# Redesigning a minibinder against a Mor family protein

The target is a Mor transcription activator family protein from Methyloversatilis.

Target sequence: MKLPDRYPELLAVLVVDIQERLLQPGSPLVGIDQDEVCRAAFLLAERTRTVLGGLRPGMLRKVPASELASAEPETYGRLGRAIDDVFRPWVDSEFARQALAWQVFESIRTVFRGGFRIPCGRSLHGERDDEMFAAFKGDYKAVAAEFGMSDERARQIINARIAAERSARQSTLFE

Starting minibinder: MKKDKFEYYIKKAEELSKDDEELSELVEEVKKSEDKETTLHKYLSKVMQTDSKISKEFLKAIEEYEKKNR

Backbone model:
Amino acid sequence: MKLPDRYPELLAVLVVDIQERLLQPGSPLVGIDQDEVCRAAFLLAERTRTVLGGLRPGMLRKVPASELASAEPETYGRLGRAIDDVFRPWVDSEFARQALAWQVFESIRTVFRGGFRIPCGRSLHGERDDEMFAAFKGDYKAVAAEFGMSDERARQIINARIAAERSARQSTLFE
Amino acid sequence: MKKDKFEYYIKKAEELSKDDEELSELVEEVKKSEDKETTLHKYLSKVMQTDSKISKEFLKAIEEYEKKNR
Repeated sequence: MKLPDRYPELLAVLVVDIQERLLQPGSPLVGIDQDEVCRAAFLLAERTRTVLGGLRPGMLRKVPASELASAEPETYGRLGRAIDDVFRPWVDSEFARQALAWQVFESIRTVFRGGFRIPCGRSLHGERDDEMFAAFKGDYKAVAAEFGMSDERARQIINARIAAERSARQSTLFE
Repeated sequence: MKKDKFEYYIKKAEELSKDDEELSELVEEVKKSEDKETTLHKYLSKVMQTDSKISKEFLKAIEEYEKKNR
């Protein structure tokens, strides 16, 4: 799976660590399409940033797994429910979904263990930008109208994606 | 009721782990813990990583239990 251009380094590490945990042979997700699981890992990292942005891993170390299953504290309950919703289409067992949520939470603790702050601010618009790029047929005004933005903003988004695709191909040639 | 399901889960984990010293030690930690849910997930996290067969059997047993007790 390809991450957005200039994705924050620790979030990229988080995405990969979640992917590895979800794809373990003992995972409840064995048999699910690997590309879909990897996309879910990216979605989970983004939900972590949305819910926990600006917090430090030291605060996360004190949250027991049982609080992921409850509404308290509100912040961790929100994250636990957001994670559970991602897995619900694939996993019927409540305990198995809780185990997957625990894996995601442990990944967060591991990646941000050194007191590093989870990046805050607006999430990257990767899904919207991917849809825009897929819909783009050479007409920036059409895409801008469809996605509700200025022609200039649509040009910026589309051209940045084209440049990122060209850069990825050039990097592959030098390996 | 909540305690009854974790007693079943712990017993199952113990049966599946009896031939592995490290996993048996983790099950003993779960038995002693005041927060059995958290420590049981610690056990499962280890098993998912190191023994996919035990993990699959454990999760299967739990799913069957959940279906019977819905």

All structures and binding effects here were computed rather than measured, and the predictions may be mistaken.

## Helix 4 and its neighbours

The K42L/L59R variant's predicted affinity fell sharply. Binder K42 had rested on target W102, and L59, in helix 4, on target P28 and A96. The variant could not be placed reliably on the target. Arginine's charge would plausibly suit that nonpolar patch poorly, though either swap could have been responsible.

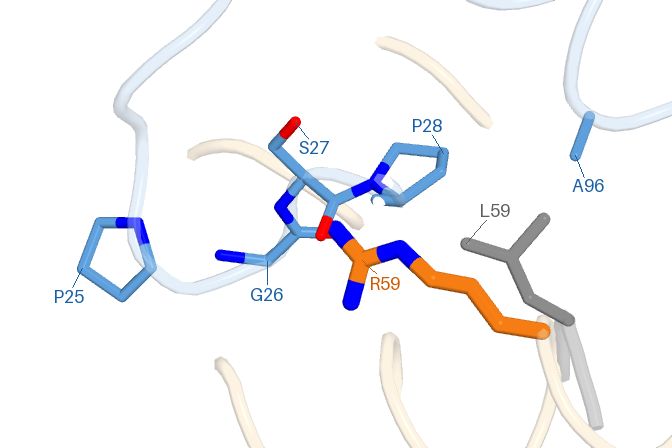
L59R, overlaid on the parent's pose near target P25, G26, S27, P28 and A96, with the old side chain gray, the new one orange and target residues blue. Each close-up shows one of several predicted models, with close polar atoms joined by dashes; some don't hold up in repeat predictions, and the text doesn't count them.

As for D35E with E66F, the binder was predicted to bind far worse, again without a trustworthy pose. Its loop residue D35 had only grazed target P64, but its E66 had hydrogen-bonded to target S93 and the backbone of E94 and F95. A phenylalanine side chain cannot make those bonds, so it seemed the likelier cause.

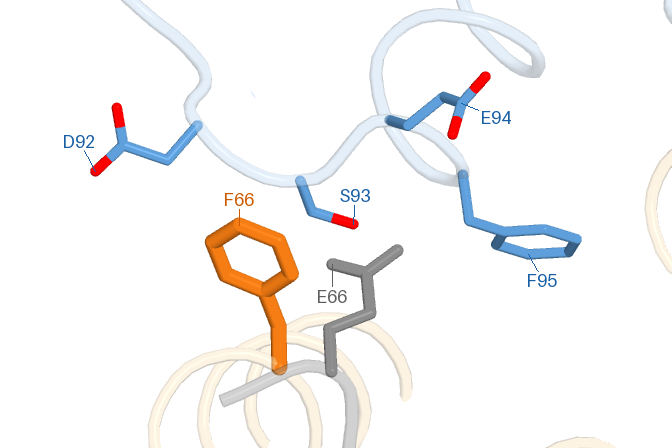
E66F beside target D92, S93, E94 and F95.

For S45G with E63Q, the computed outcome against the parent sequence, still the starting binder, was a loss. Glycine gave up serine's packing on target W102 and its hydrogen bond to Q103, and may have loosened helix 3. Binder Q63 removed a like charge near target D92 but no longer packed on S93.

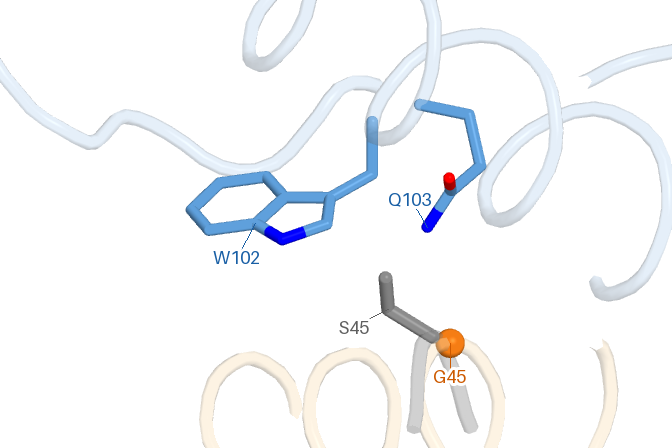
S45G beside target W102 and Q103.

## Helix 3 and the surface around target F95

Swapping in H41I and K42Q stabilized the modelled complex. In helix 3, isoleucine kept histidine's contacts with target F95, Q98 and A99, let go of W102 and reached A65 and S66. Binder Q42 lay on target W102 as lysine had. A compact nonpolar side chain bridging the target's helix and loop could explain the gain, though neither swap was tested alone. This design became the parent sequence.

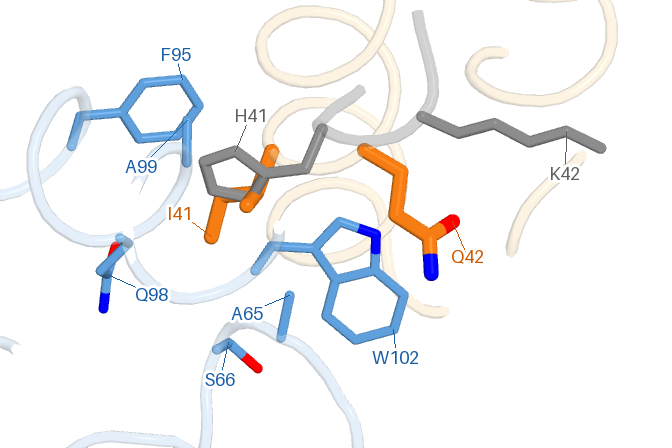
H41I and K42Q among target A65, S66, F95, Q98, A99 and W102.

With I41F and S45N, the complex was expected to be less stable. The ring at binder position 41 touched target W102 but not S66. Asparagine hydrogen-bonded to target Q103, yet binder positions 44, 45 and 48 all lost their packing on target A99, suggesting that the larger residues spoiled a close fit.

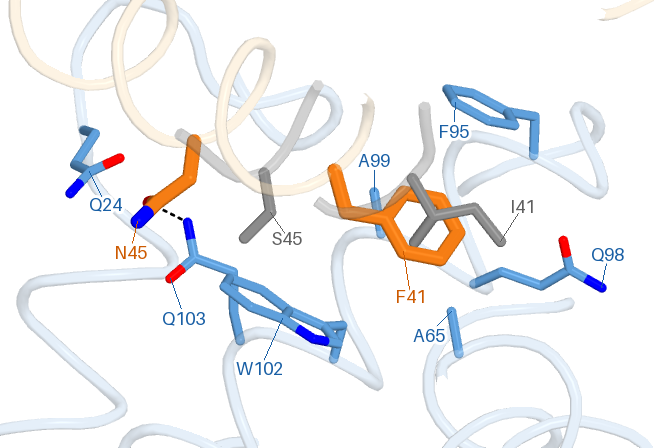
I41F and S45N with target Q24, A65, F95, Q98, A99, W102 and Q103.

As a result of L40F and E66Q, predicted affinity dropped steeply. Binder L40 had packed on target F95, whereas phenylalanine found no lasting contact. Binder Q66 still touched target S93 but lost the hydrogen bond. Along helix 4 and its tail, I62 left target F95 and R70 lost its salt bridge to target D92, so that end seemed to have loosened.

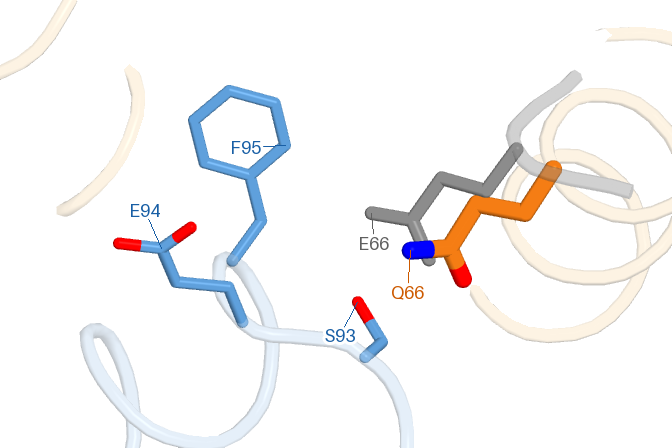
E66Q beside target S93, E94 and F95.

## From the target's S66 loop to its P25 loop

The T38S/P52P-containing helices were not otherwise altered in the next design, T38S with S52P, whose predicted affinity increased. Binder S38 kept threonine's hydrogen bonds to target S66, gave up contact with P64 and added a bond to the backbone of A65. Binder P52 touched target P25 as serine had, and may have stiffened the start of helix 4. Binder S45 also gained a bond to the backbone of target A99. Both swaps passed into the parent sequence, their separate contributions unknown.

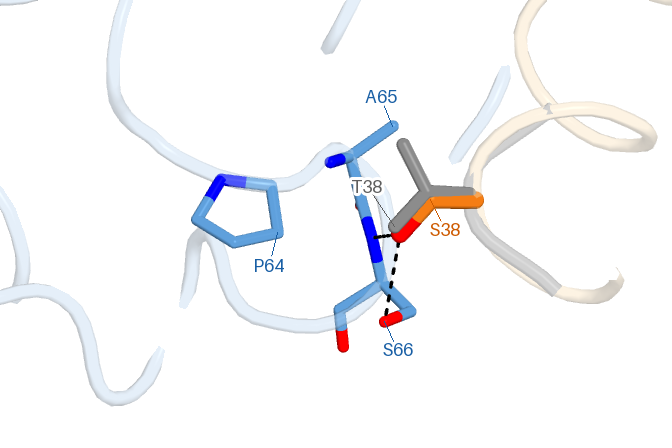
T38S beside target P64, A65 and S66.

As for L44V with S45V, the binder ended up binding worse in the model. The shorter V44 in helix 3 kept target F95 but missed A99. Binder V45, lacking a hydroxyl, lost the bond to the backbone of target A99 and packed only on Q103. Adjacent valines may also have been unfavorable for the helix.

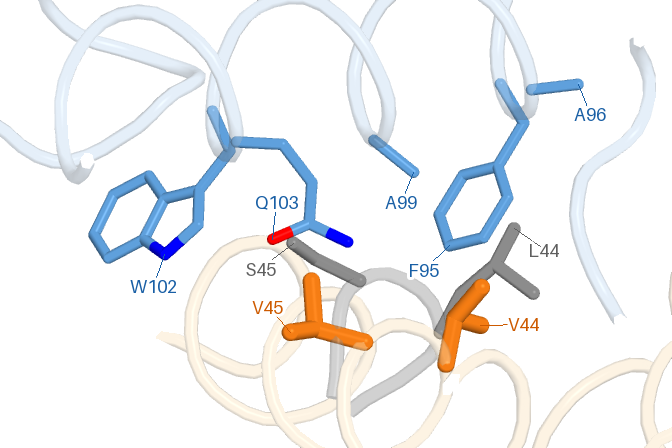
L44V and S45V with target F95, A96, A99, W102 and Q103.

For L44N with P52L, the predicted outcome was a heavy loss against the parent sequence. Binder N44 kept target A99 but left F95, probably because a polar amide is a poor substitute for leucine against an aromatic ring. Binder L52 touched target G26 as well as P25, while the distant salt bridge from R70 to target D92 disappeared.

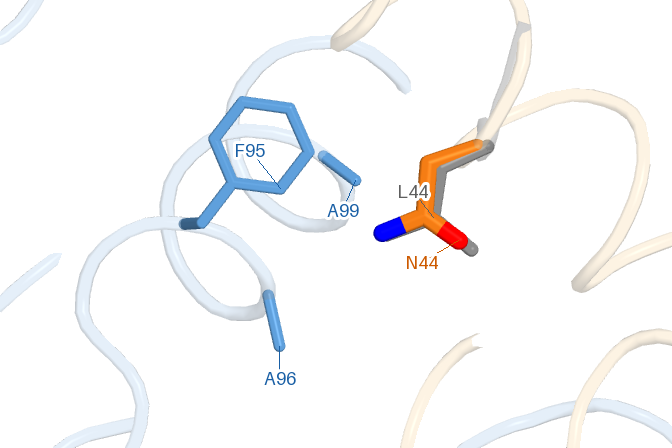
L44N beside target F95, A96 and A99.

## Side chains facing target F95 and P28

Together, L40I and L59Y strongly destabilized the computed complex. Binder I40 still met target F95, and Y59 added target A96 to leucine's contact with P28. Across the interface, however, binder S38 lost hydrogen bonds to target S66. The bulky tyrosine may have shifted how the whole binder sat.

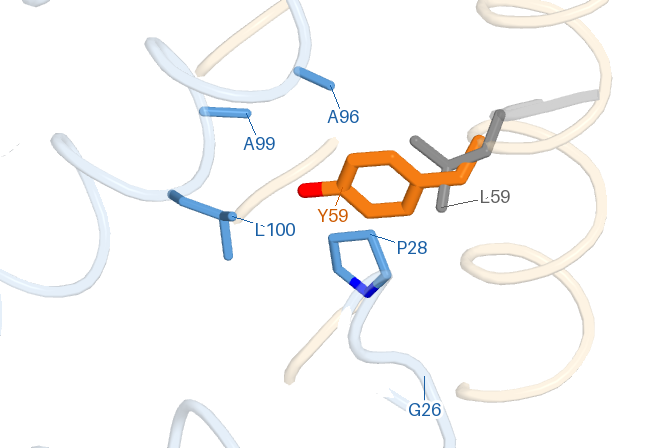
L59Y with target G26, P28, A96, A99 and L100.

Given L40F and L59V, the complex was expected to be far less stable. This time binder F40 did pack on target F95, but V59 lost leucine's hold on target P28, presumably being too short to reach.

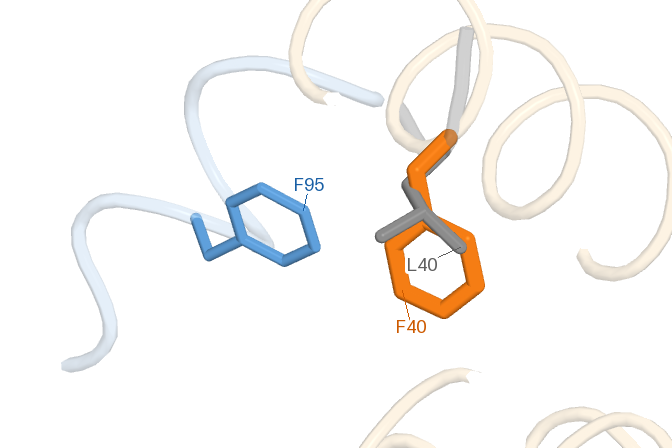
L40F beside target F95.

With L40F and I41F, predicted affinity decreased. Both binder rings touched target F95, but F41 again exchanged target S66 for W102, and binder S38 lost its backbone-directed bonds to target A65 and S66. This loss was milder than the previous one, hinting that L59V had mattered there.

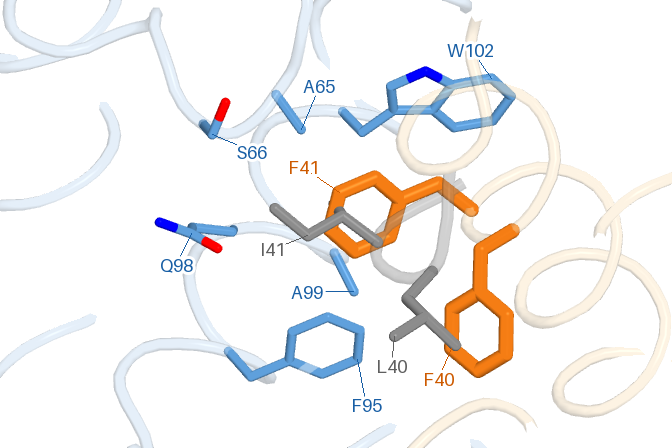
L40F and I41F among target A65, S66, F95, Q98, A99 and W102.

The I41W/P52N variant's computed affinity fell a long way. Binder N52 retained proline's contact with target P25. Tryptophan, like phenylalanine, reached target W102 at the expense of S66, and binder E37 and S38 also lost interactions with that serine. Large rings at position 41 appeared to push helix 3 off the target loop.

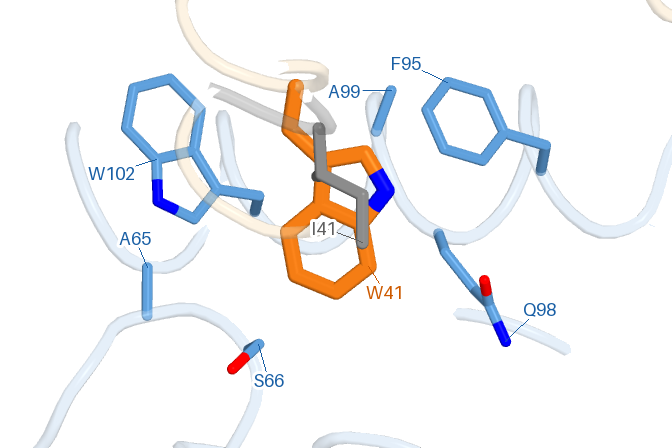
I41W among target A65, S66, F95, Q98, A99 and W102.

As for Q42Y with L59K, the binder was predicted to bind much worse. Its Y42 lay on target W102 as glutamine had, while K59 only brushed target P28, and contacts with the target's S66 loop thinned. Charged, bulky and shorter replacements for binder L59 had all accompanied large losses, which pointed to leucine's particular fit, although each came with a second swap.

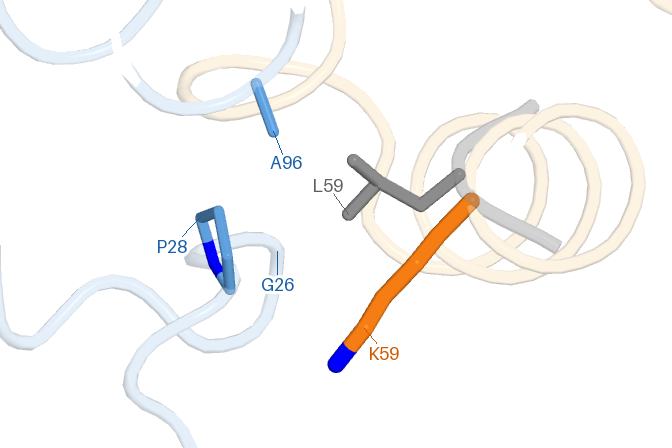
L59K beside target G26, P28 and A96.

## The polar contacts

For E37N with R70K, the modelled outcome was a loss relative to the parent sequence. In helix 3, glutamate had packed on target S66, whereas the shorter asparagine only skimmed S66, F95 and Q98. Binder K70 did not keep arginine's salt bridge to target D92, so positive charge alone seemed insufficient.

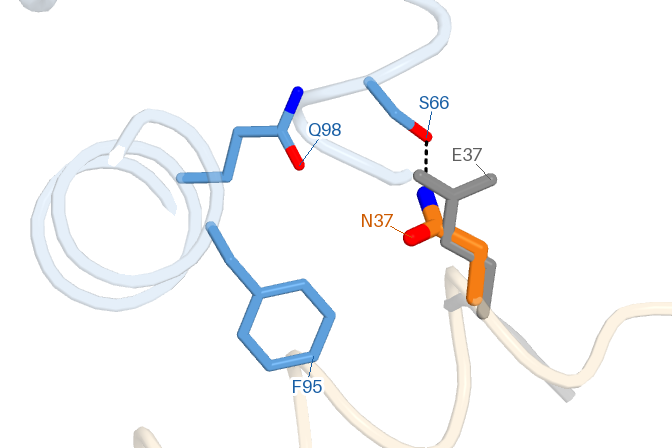
E37N beside target S66, F95 and Q98.

Introducing S45H and S55L greatly destabilized the predicted complex, leaving no reliable pose. Binder S45 had hydrogen-bonded to the backbone of target A99, and S55, in helix 4, to that of target G26. Small hydroxyl groups suit such close approaches, and larger side chains plausibly could not fit.

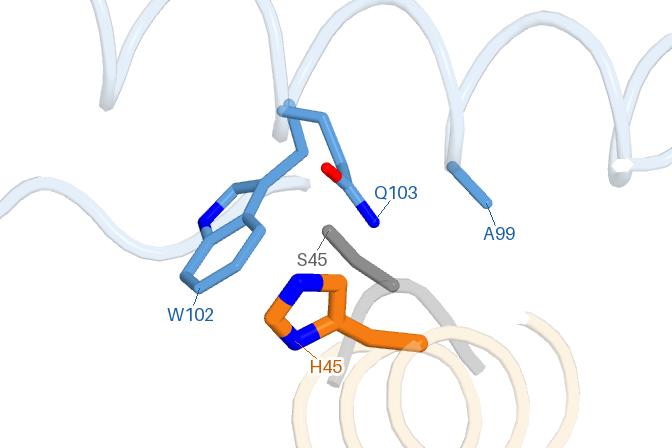
S45H beside target A99, W102 and Q103.

With L40I and Q49E, the complex was expected to be less stable. Binder I40 kept leucine's contact with target F95. In helix 3, Q49 had hydrogen-bonded to target R21 and packed on R21 and Q103, but glutamate touched only Q24. The salt bridge one might have expected with the arginine did not form, and the contacts did not reveal why.

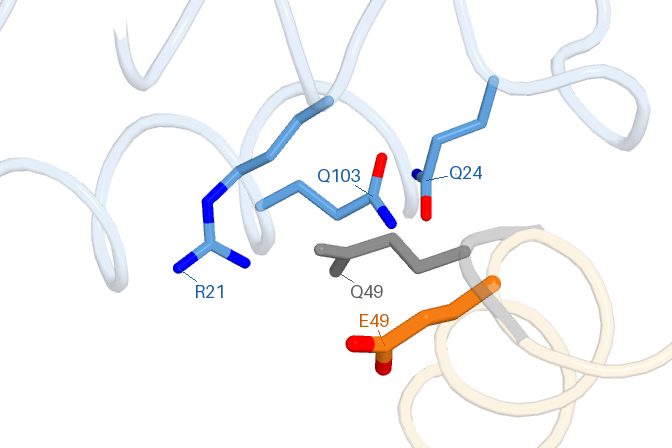
Q49E beside target R21, Q24 and Q103.

## The interface as a whole

The best design carried T38S, H41I, K42Q and S52P. It had a confidently modelled interface and was predicted to bind better than the starting minibinder.

Final sequence: MKKDKFEYYIKKAEELSKDDEELSELVEEVKKSEDKESTLIQYLSKVMQTDPKISKEFLKAIEEYEKKNR

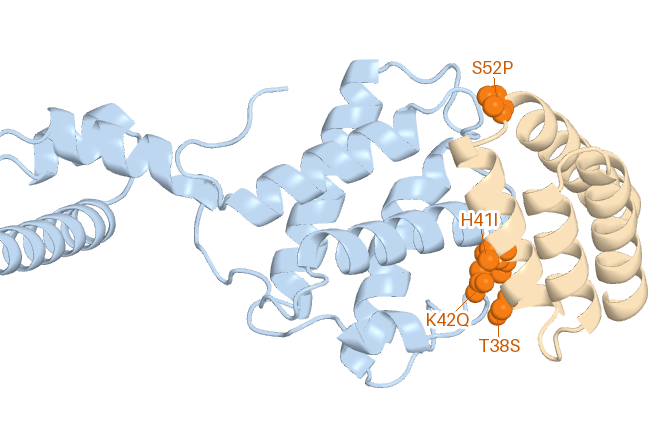
The final complex, with the target pale blue, the binder pale orange and the side chains that differ from the start as orange spheres.

Because the swaps came in pairs, preferences at single positions remain inferences. The predictions favored a core of medium-sized aliphatic side chains: binder L40, I41 and L44 on target F95, with I41 also reaching the A65–S66 loop, and binder L59 on target P28. Binder Y9 and I62 also covered target F95, and M48 lay on target P28, A99 and L100, though these were never varied. Glutamine at binder position 42 and proline at 52 were favored as parts of their pairs.

Around that core, the predictions favored serines at binder positions 38, 45 and 55, each bonding to target backbone, along with binder Q49 at target R21, E37 at target S66, E66 at target S93 and R70 at target D92. They argued against aromatic rings at binder positions 40 and 41, shorter or polar residues at 44, replacing S45 or L59, and any added contact that came at the cost of the hold on the target's S66 loop.